Interviewer: The target is a pentapeptide repeat-containing protein from Weissella minor.

Target sequence: MKSIQPNDLIYGETYRDCLIADSFLPLHFDNLTFINCTFEQTDFSHSDLLDCHFTNCEFANCSFAESAIYRTQFKRCRLTGTDFSECTFKDSLIDACDARYATFSFSKTSHFTFENTNLSESLLQQMTHHKDLIFDTCDLEGADFTQTNLDGINLANSEFEQLLFSTELMRGCSINAGQAAIMLHLLGIQIQ

Starting minibinder sequence: MKPEERIYEVNGKKVTADIFKRENGYKVYIVDEDGNNERVAIPTDDEEELLEEVLKHAKELVK

Backbone model:
């Protein structure tokens, strides 16, 4: 496995099966692609990622807290328990990832998509979203949207039986007919 | 690190510039409301020069 220092990364390059050494500093990645790479660093807080692509990378229990993530994709990554709290996401995608127990709480988003992703037991609290926060074919079982405005959020293409949310913030949320009974039950309404 | 956001109106269109500080200058991500976008490196330590270049690129993007 080739070991690479973050300062030696080259704009526009693709790194495959590499070990990325710990910089001990916030990362400033620009137009980089990582495929099957290992990161010694686990604390990426206060980083910025612009035009980056991560495929089949391991980030379980890592922190990106307070980072800027723009035009960046995580595909088939392990994001279990990953901390994305207080991030800004723009034009970004999380696709086919395991993001169970991850937190996105207090993040600001613009044009951000979760697709084919396991978000069960994730924290999505007090998010501020603009221009499409999309959940397409996601597992949202036990996901926590408390204090997130659900106006414009479409849950109809995702799955849940349990969901946490603020009742005063559900106006404008879209669900499918099967989910209607689930939502009434979660609101404490009995269906006979 | 969260970038500095600047919002411009050019020919009636909103243009957003997100300015990322780097050790040797700035990287700027600029997008208009139609989805046109540009990424530009501005190698300066002078804020006045930075903002002049950002505005120039914002105007060019809309055209």
């Amino acid at each position: 496995m080739k070991s690479i220092q973050p300062n030696d990364l080259i704009y526009g390059e693709t790194y495959r099966d590499c070990l990325i050494a710990d910089s001990f500093l916030p990362l400033h990645f620009d137009n980089l692609t990582f495929i099957n790479c290992t990161f010694e660093q686990t604390d990426f807080s206060h980083s910025d990622l612009l035009d980056c692509h991560f495929t089949n990378c391991e980030f379980a229990n890592c922190s990106f807290a307070e980072s800027a993530i723009y035009r960046t994709q995580f595909k088939r990554c392990r994001l279990t328990g990953t901390d994305f709290s207080e991030c800004t996401f723009k034009d970004s995608l999380i696709d086919a990832c395991d993001a169970r127990y991850a937190t996105f709480s207090f993040s600001k988003t613009s044009h951000f998509t979760f697709e084919n992703t396991n978000l069960s037991e994730s924290l999505l609290q007090q998010m501020t979203h603009h221009k499409d926060l999309i959940f397409d074919t996601c597992d949202l079982e036990g996901a926590d949207f408390t204090q997130t405005n659900l106006d414009g959020i479409n849950l109809a293409n995702s799955e849940f039986e349990q969901l946490l949310f603020s009742t005063e913030l559900m106006r404008g949320c879209s669900i499918n007919a099967g989910q209607a009974a689930i939502m009434l039950h979660l609101l404490g309404i009995q269906i006979q | 690190m969260k970038p500095e956001e600047r919002i411009y109106e050019v020919n009636g269109k909103k243009v957003t510039a997100d300015i990322f500080k780097r050790e040797n200058g700035y990287k700027v991500y600029i997008v208009d409301e139609d989805g046109n976008n540009e990424r530009v490196a501005i190698p300066t330590d002078d804020e006045e020069e930075l903002l002049e270049e950002v505005l120039k690129h914002a105007k060019e993007l809309v055209k």

Designer: All structures and binding outcomes here are computer predictions, with nothing measured.

Interviewer: The first round makes Met1Gln, Lys2Met and Tyr29Phe in the binder. What do the original residues touch?

Designer: On the target, Met1 forms backbone hydrogen bonds with His46 and Ser47, and Lys2 grazes Glu66, Ala68, Glu86 and Thr88. Tyr29 lies against the target's Tyr70 and Arg71 and hydrogen-bonds to Asp91. The variant is predicted to bind worse, with no reliable placement. Phenylalanine lacks tyrosine's hydroxyl, a possible cost, but the mutations cannot be separated. The starting design remains the current lead.

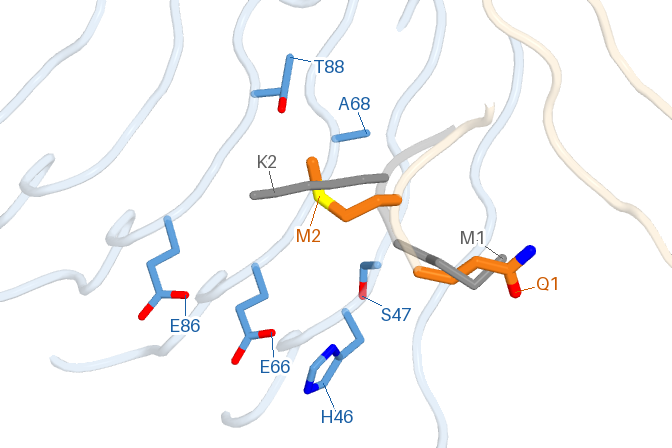
Met1Gln and Lys2Met, overlaid on the earlier pose near the target's His46, Ser47 and Glu66, with old side chains gray, new ones orange and target residues blue. The close-ups each come from a single predicted structure, whose polar contacts are dashed; the text goes by what most predictions agree on, which may be fewer bonds.

Interviewer: What about Arg39Asn?

Designer: Arg39, on the binder's fourth strand, forms salt bridges with the target's Asp30 and Asp51, hydrogen-bonds to Tyr11 and touches Leu50. Predicted binding is essentially unchanged, so the current lead stays. Asn39 hydrogen-bonds to the target's Asp51 and meets Arg71, while the binder's Arg22 picks up the bridge to Asp30. That reshuffling may explain why arginine is dispensable.

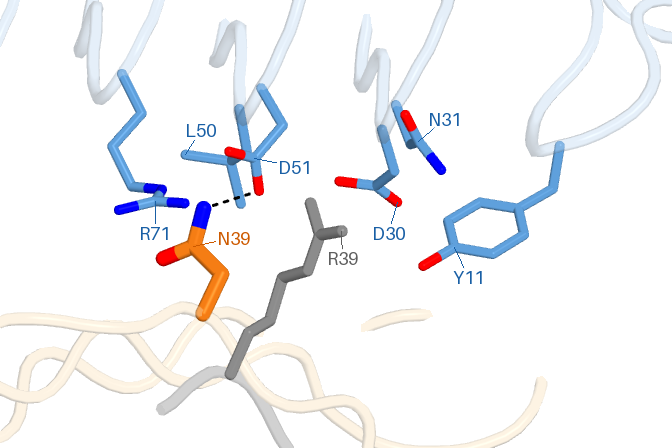
Arg39Asn beside the target's Tyr11, Asp30, Leu50, Asp51 and Arg71.

Interviewer: And Pro3Lys, Asn37Glu and Ala41Asp together?

Designer: Pro3 rests on the target's Tyr70, Asn37 hydrogen-bonds to its Arg71, and Ala41 has no lasting contact. The calculation disfavors the set and leaves the binder's position uncertain. Losing proline may loosen the opening loop, though either new acid could also be responsible.

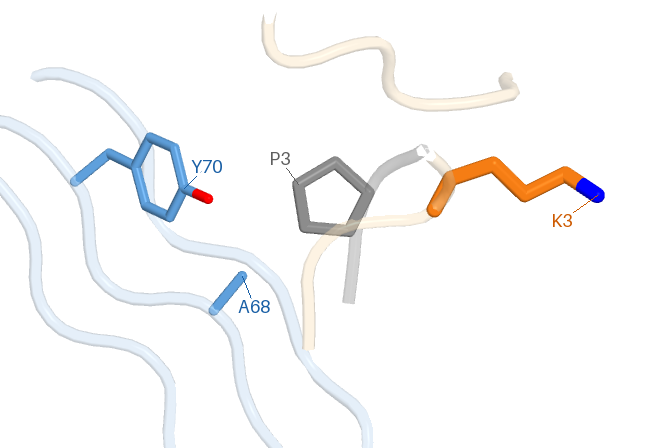
Pro3Lys, overlaid on the earlier pose near the target's Ala68 and Tyr70.

Interviewer: How do Asp18Pro, Phe20Met and Arg39Ala fare?

Designer: On the binder's second strand, Asp18 hydrogen-bonds to the target's Tyr70 and pairs with Lys90, while Phe20 covers the target's Asp48, Leu50 and Tyr70. Arg39 bridges to the target's Asp30 and Asp51. Predicted binding is reduced, and no dependable complex emerges. Proline lacks the backbone NH used in strand pairing, so the sheet may suffer along with the contacts.

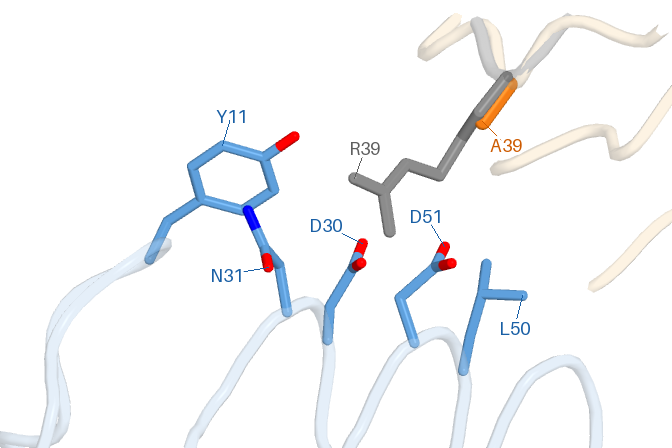
Arg39Ala, overlaid on the earlier pose near the target's Tyr11, Asp30, Leu50 and Asp51.

Interviewer: What happens with Pro3Ala and Glu5Leu?

Designer: Pro3 touches the target's Tyr70, and Glu5, on the binder's first strand, forms a salt bridge with the target's Lys90. The pair is predicted to weaken binding, without a trustworthy pose. Alanine is more flexible than proline and leucine cannot pair with a charge; either could matter.

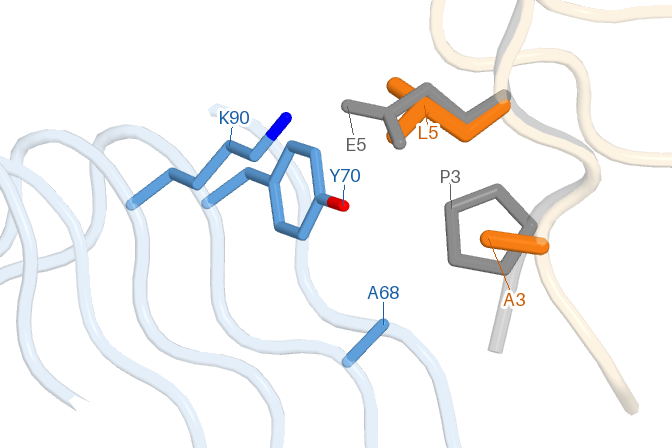
Pro3Ala and Glu5Leu, overlaid on the earlier pose near the target's Ala68, Tyr70 and Lys90.

Interviewer: Next come Met1Thr, Lys27Gln and Tyr29Gln.

Designer: Met1 holds the target's His46 and Ser47 through its backbone. On the binder's third strand, Lys27 pairs with the target's Asp30, and Tyr29 sits against Tyr70 and Arg71. This combination is disfavored, and its docking is unresolved. Glutamine cannot supply tyrosine's broad, flat face, which is one plausible cause.

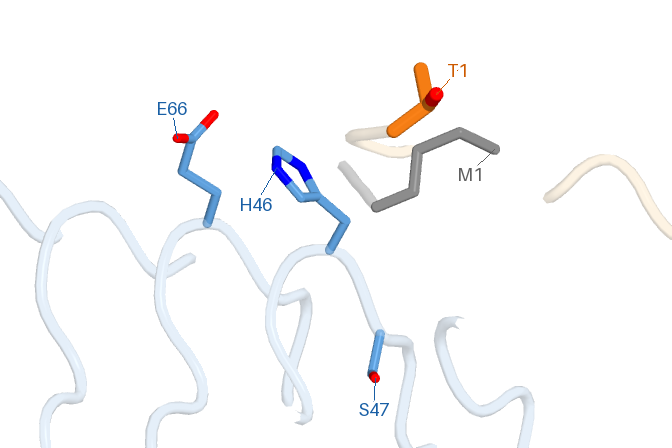
Met1Thr, overlaid on the earlier pose near the target's His46, Ser47 and Glu66.

Interviewer: What does Lys2Ser do alone?

Designer: Lys2, in the binder's opening loop, only brushes the target around Glu66 and Glu86. The mutant is predicted to bind worse and has no convincing placement. Such faint contacts don't explain that, although lysine may offer longer-range attraction to those glutamates.

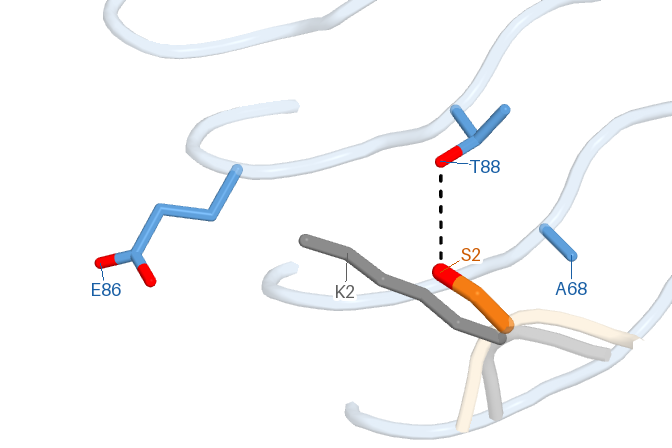
Lys2Ser near the target's Ala68, Glu86 and Thr88.

Interviewer: And Asp18Ser, Phe20Gly and Lys27Met?

Designer: Asp18 engages the target's Tyr70 and Lys90, Phe20 spans its Asp48, Leu50 and Tyr70, and Lys27 pairs with its Asp30. Predicted binding is reduced, with the arrangement left in doubt. The set removes charged partners and an aromatic ring at once, and glycine tends to destabilize strands, so several causes are possible.

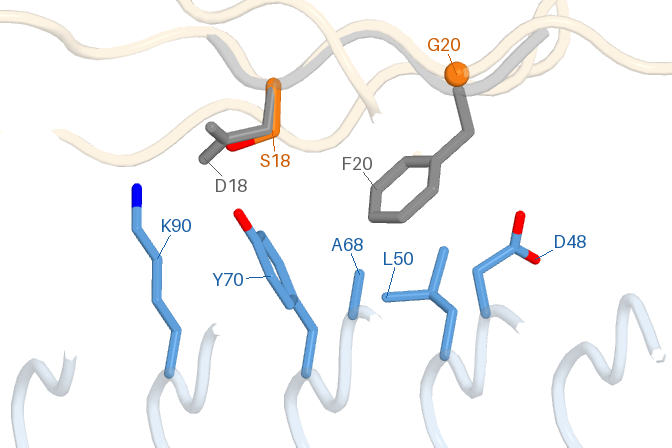
Phe20Gly and Asp18Ser, overlaid on the earlier pose near the target's Leu50, Tyr70 and Lys90.

Interviewer: What about Asn37Asp, Ala58Val and Leu61Val?

Designer: Asn37 hydrogen-bonds to the target's Arg71, while the other two sit in the binder's helix without steady target contact. Predicted binding is about the same, and the starting design is still the current lead. Asp37 forms a salt bridge with the target's Arg71 but also sits near its Asp91, so attraction and repulsion may cancel.

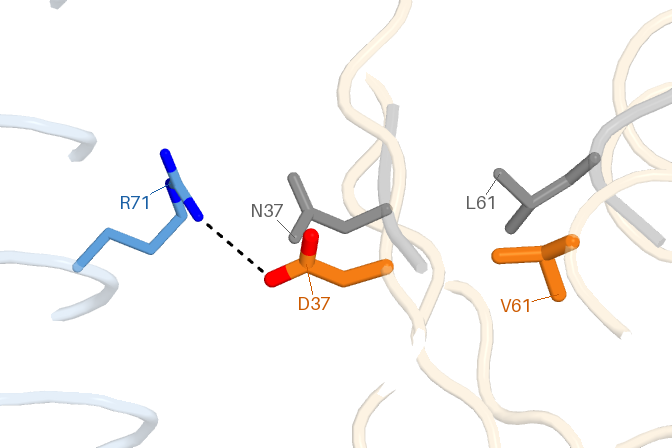
Asn37Asp and Leu61Val, shown with the target's Arg71.

Interviewer: How about Glu5Met with Phe20Met?

Designer: Glu5 pairs with the target's Lys90, and Phe20 lies over its Leu50 and Tyr70. The calculation disfavors the pair and settles on no clear binding mode. Flexible methionine may cover that patch less well than a rigid ring, though the lost charge is a competing explanation.

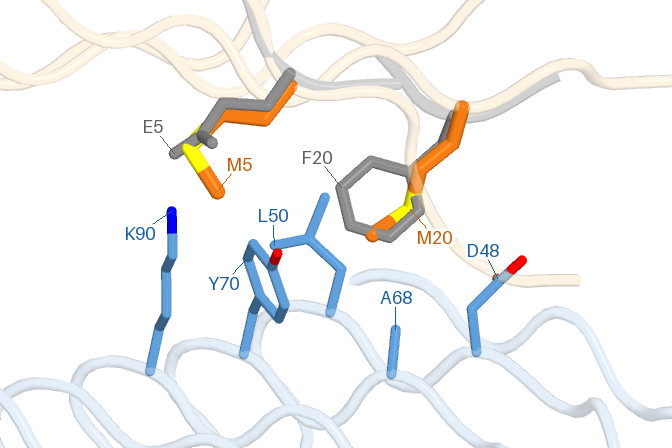
Phe20Met and Glu5Met, overlaid on the earlier pose near the target's Leu50, Tyr70 and Lys90.

Interviewer: Then Met1Gly, Lys14Gln and Lys27Ala?

Designer: Met1 bonds through its backbone to the target's His46 and Ser47, Lys14 has no steady partner, and Lys27 pairs with the target's Asp30. Predicted binding is improved, and all three mutations enter the current lead. Gly1 keeps the bond to the target's His46 and adds a backbone hydrogen bond to Asp48, perhaps because it can approach more closely. Ala27 makes little contact, but the binder's Arg22 takes over the bridge to the target's Asp30. The binder's Phe20 also reaches the target's Ala68, while its Pro3 and Glu5 lose their contacts.

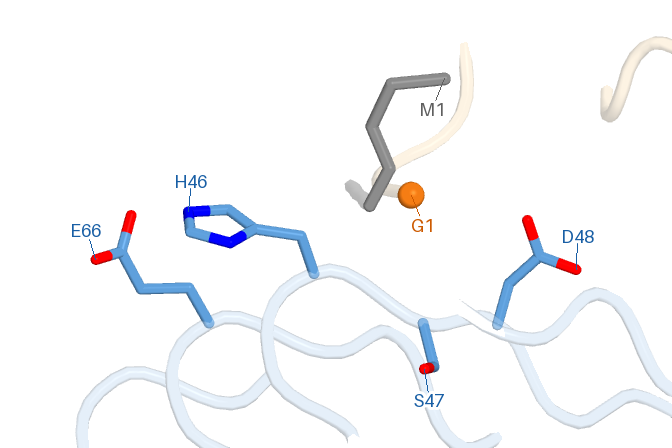
Met1Gly beside the target's His46, Ser47, Asp48 and Glu66.

Interviewer: What does the reversal, Gly1Met, do by itself?

Designer: Gly1 hydrogen-bonds to the target's His46 and Asp48. Restoring methionine is predicted to weaken binding, so glycine stays. Met1 touches the target's His28 and keeps the His46 bond, but loses the one to Asp48. The binder's Phe20 also leaves the target's Ala68, and the return of the binder's Glu5 salt bridge does not compensate. This isolates a contribution from glycine, probably through closer seating of the chain's end.

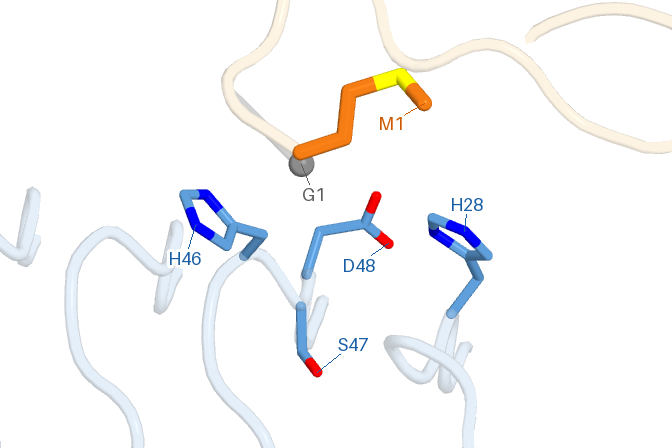
Gly1Met beside the target's His28, His46, Ser47 and Asp48.

Interviewer: And Gly1Met combined with Phe20His?

Designer: Gly1 ties the chain's end to the target's His46 and Asp48, and Phe20 now covers the target's Asp48, Leu50, Ala68 and Tyr70. The variant is predicted to bind far worse, with no credible pose. The drop exceeds that for Gly1Met alone, suggesting that the smaller, more polar histidine suits this largely nonpolar patch poorly.

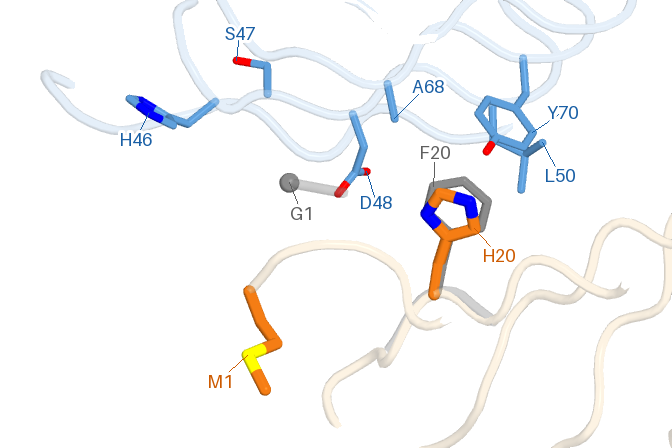
Phe20His and Gly1Met, overlaid on the earlier pose near the target's His46, Asp48, Leu50 and Tyr70.

Interviewer: What comes of Thr16Glu and Glu38Asp?

Designer: Thr16, on the binder's second strand, has no regular target contact, and Glu38 just skims the target's Arg71. The pair is favored by the calculation and joins the current lead. Glu16 forms a salt bridge with the target's Lys90, Asp38 remains marginal, and the binder's Asn37 gains a hydrogen bond to the target's Asp91. Added negative charge near that lysine is a plausible reason, but neither mutation is tested alone.

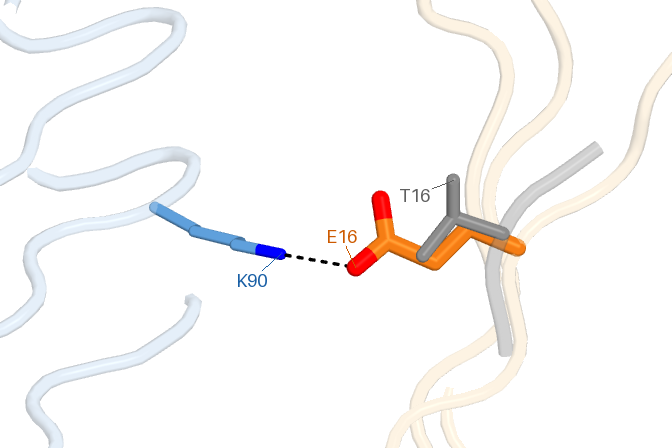
Thr16Glu beside the target's Lys90.

Interviewer: What about Arg39Ile?

Designer: In the current lead, Arg39 bridges to the target's Asp30 and Asp51 and also lies against its Arg71. Predicted binding is greatly improved, and the mutation is carried forward. Ile39 nestles against the target's Leu50, Asp51 and Arg71. The binder's Arg22 gains contact with the target's His28, while its Glu16 loses the Lys90 bridge.

Isoleucine suits a strand, offers nonpolar surface to the target's Leu50, and removes a positive charge beside Arg71. Asparagine also removes that charge, yet brings no gain in the starting design, so the nonpolar fit probably matters.

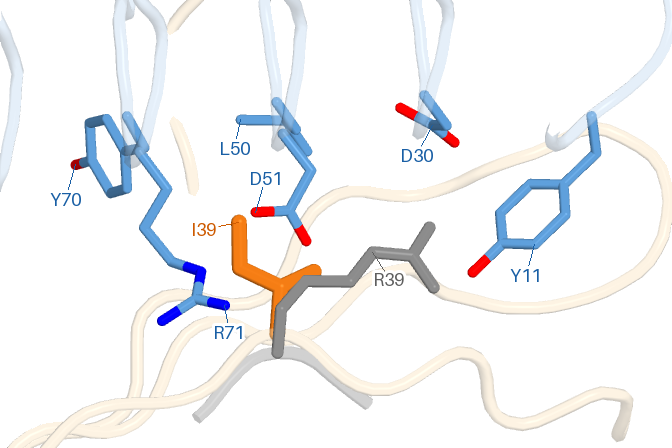
Arg39Ile among the target's Asp30, Leu50, Asp51 and Arg71.

Interviewer: How do Asp18Trp and Phe20Met do?

Designer: Asp18 bonds to the target's Tyr70 and Lys90, and Phe20 covers the neighboring patch around its Leu50 and Ala68. The calculation strongly disfavors the pair and cannot place the binder with confidence. Tryptophan removes the charge and may crowd the target's Tyr70, while methionine gives up the ring. Their shares are unknown.

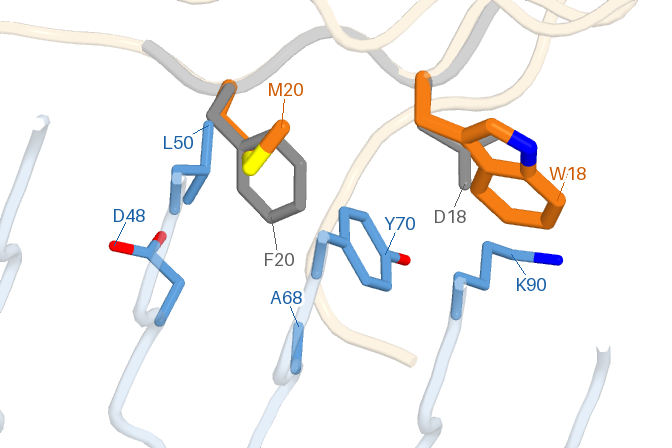
Phe20Met and Asp18Trp near the target's Asp48, Leu50, Tyr70 and Lys90.

Interviewer: And Gly1Ser, Tyr29Val and Ile39Val?

Designer: Gly1 bonds to the target's His46, Ser47 and Asp48. Tyr29 stretches across the target's Tyr70, Arg71, Lys90 and Asp91, and Ile39 meets its Leu50, Asp51 and Arg71. Predicted binding is sharply reduced, and the pose is unreliable. Both valines offer less surface and serine may hinder the close backbone approach, but no single cause is isolated.

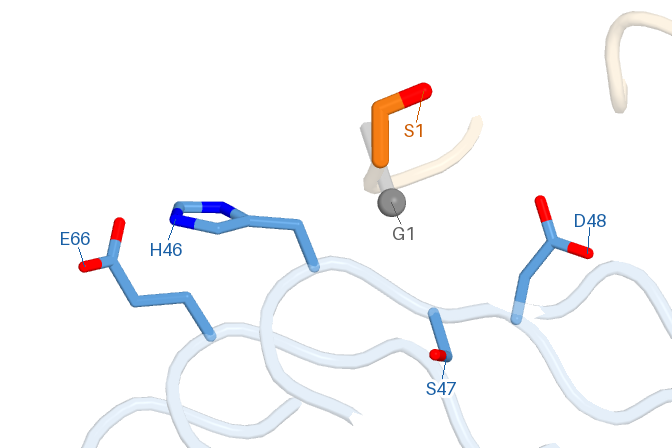
Gly1Ser near the target's His46, Ser47, Asp48 and Glu66.

Interviewer: What happens with Ala27Ile and Ile39Val?

Designer: Ala27 lightly brushes the target's Asp30 and Leu50, while Ile39 contacts its Leu50, Asp51 and Arg71. This variant is predicted to bind worse, so the current lead stands. Ile27 presses on the target's Asp30, and Val39 keeps Leu50 and Arg71 but loses Asp51. Nonpolar bulk against a carboxylate, the shorter reach of valine, or both could be responsible.

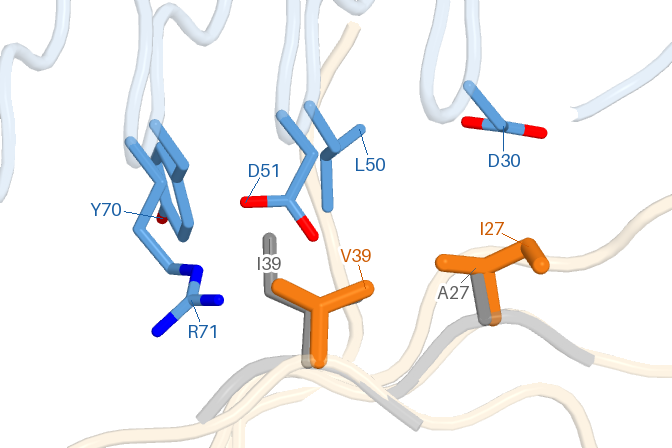
Ile39Val and Ala27Ile near the target's Asp30, Leu50, Asp51 and Arg71.

Interviewer: Which design comes out best overall?

Designer: The one carrying Met1Gly, Lys14Gln, Thr16Glu, Lys27Ala, Glu38Asp and Arg39Ile. It has a confidently modelled interface and is predicted to bind far better than the start.

Final sequence: GKPEERIYEVNGKQVEADIFKRENGYAVYIVDEDGNNDIVAIPTDDEEELLEEVLKHAKELVK

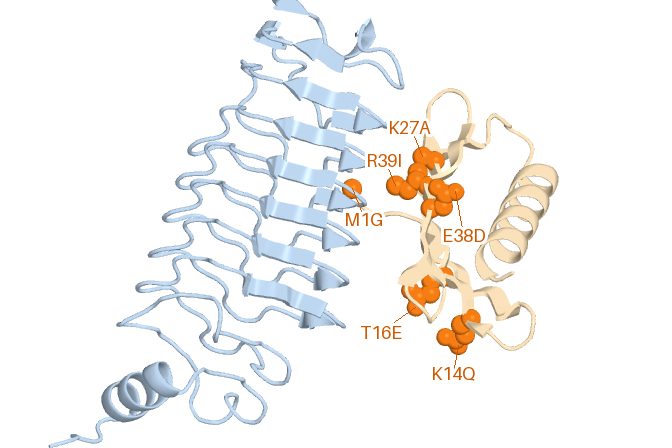
The whole final complex, with the target pale blue, the binder pale orange and side chains that differ from the start as orange spheres.

Interviewer: What does this target want from a binder?

Designer: The predictions favor a sheet that lays nonpolar and aromatic side chains across the target's Leu50, Ala68, Tyr70 and Arg71. The binder's Phe20, Tyr29 and Ile39 do that, with the clearest evidence for isoleucine at 39. They also favor glycine over methionine at binder position 1, where the backbone bonds to the target's His46, Ser47 and Asp48.

Around that center, the modelled interface uses matched polar groups: the binder's Asp18 for the target's Tyr70 and Lys90, Arg22 for the target's Asp30 and Asp48, and Asn37 for the target's Arg71 and Asp91. Alanine suffices at binder position 27, and Lys2 is worth keeping despite its faint contacts.

The predictions argue against replacing the binder's Asp18, Phe20 or Tyr29, or shortening Ile39, though those mutations appear only in combinations. They also caution against judging a design by its salt bridges, since the large predicted gain at position 39 comes from trading a charged side chain for a well-fitting nonpolar one.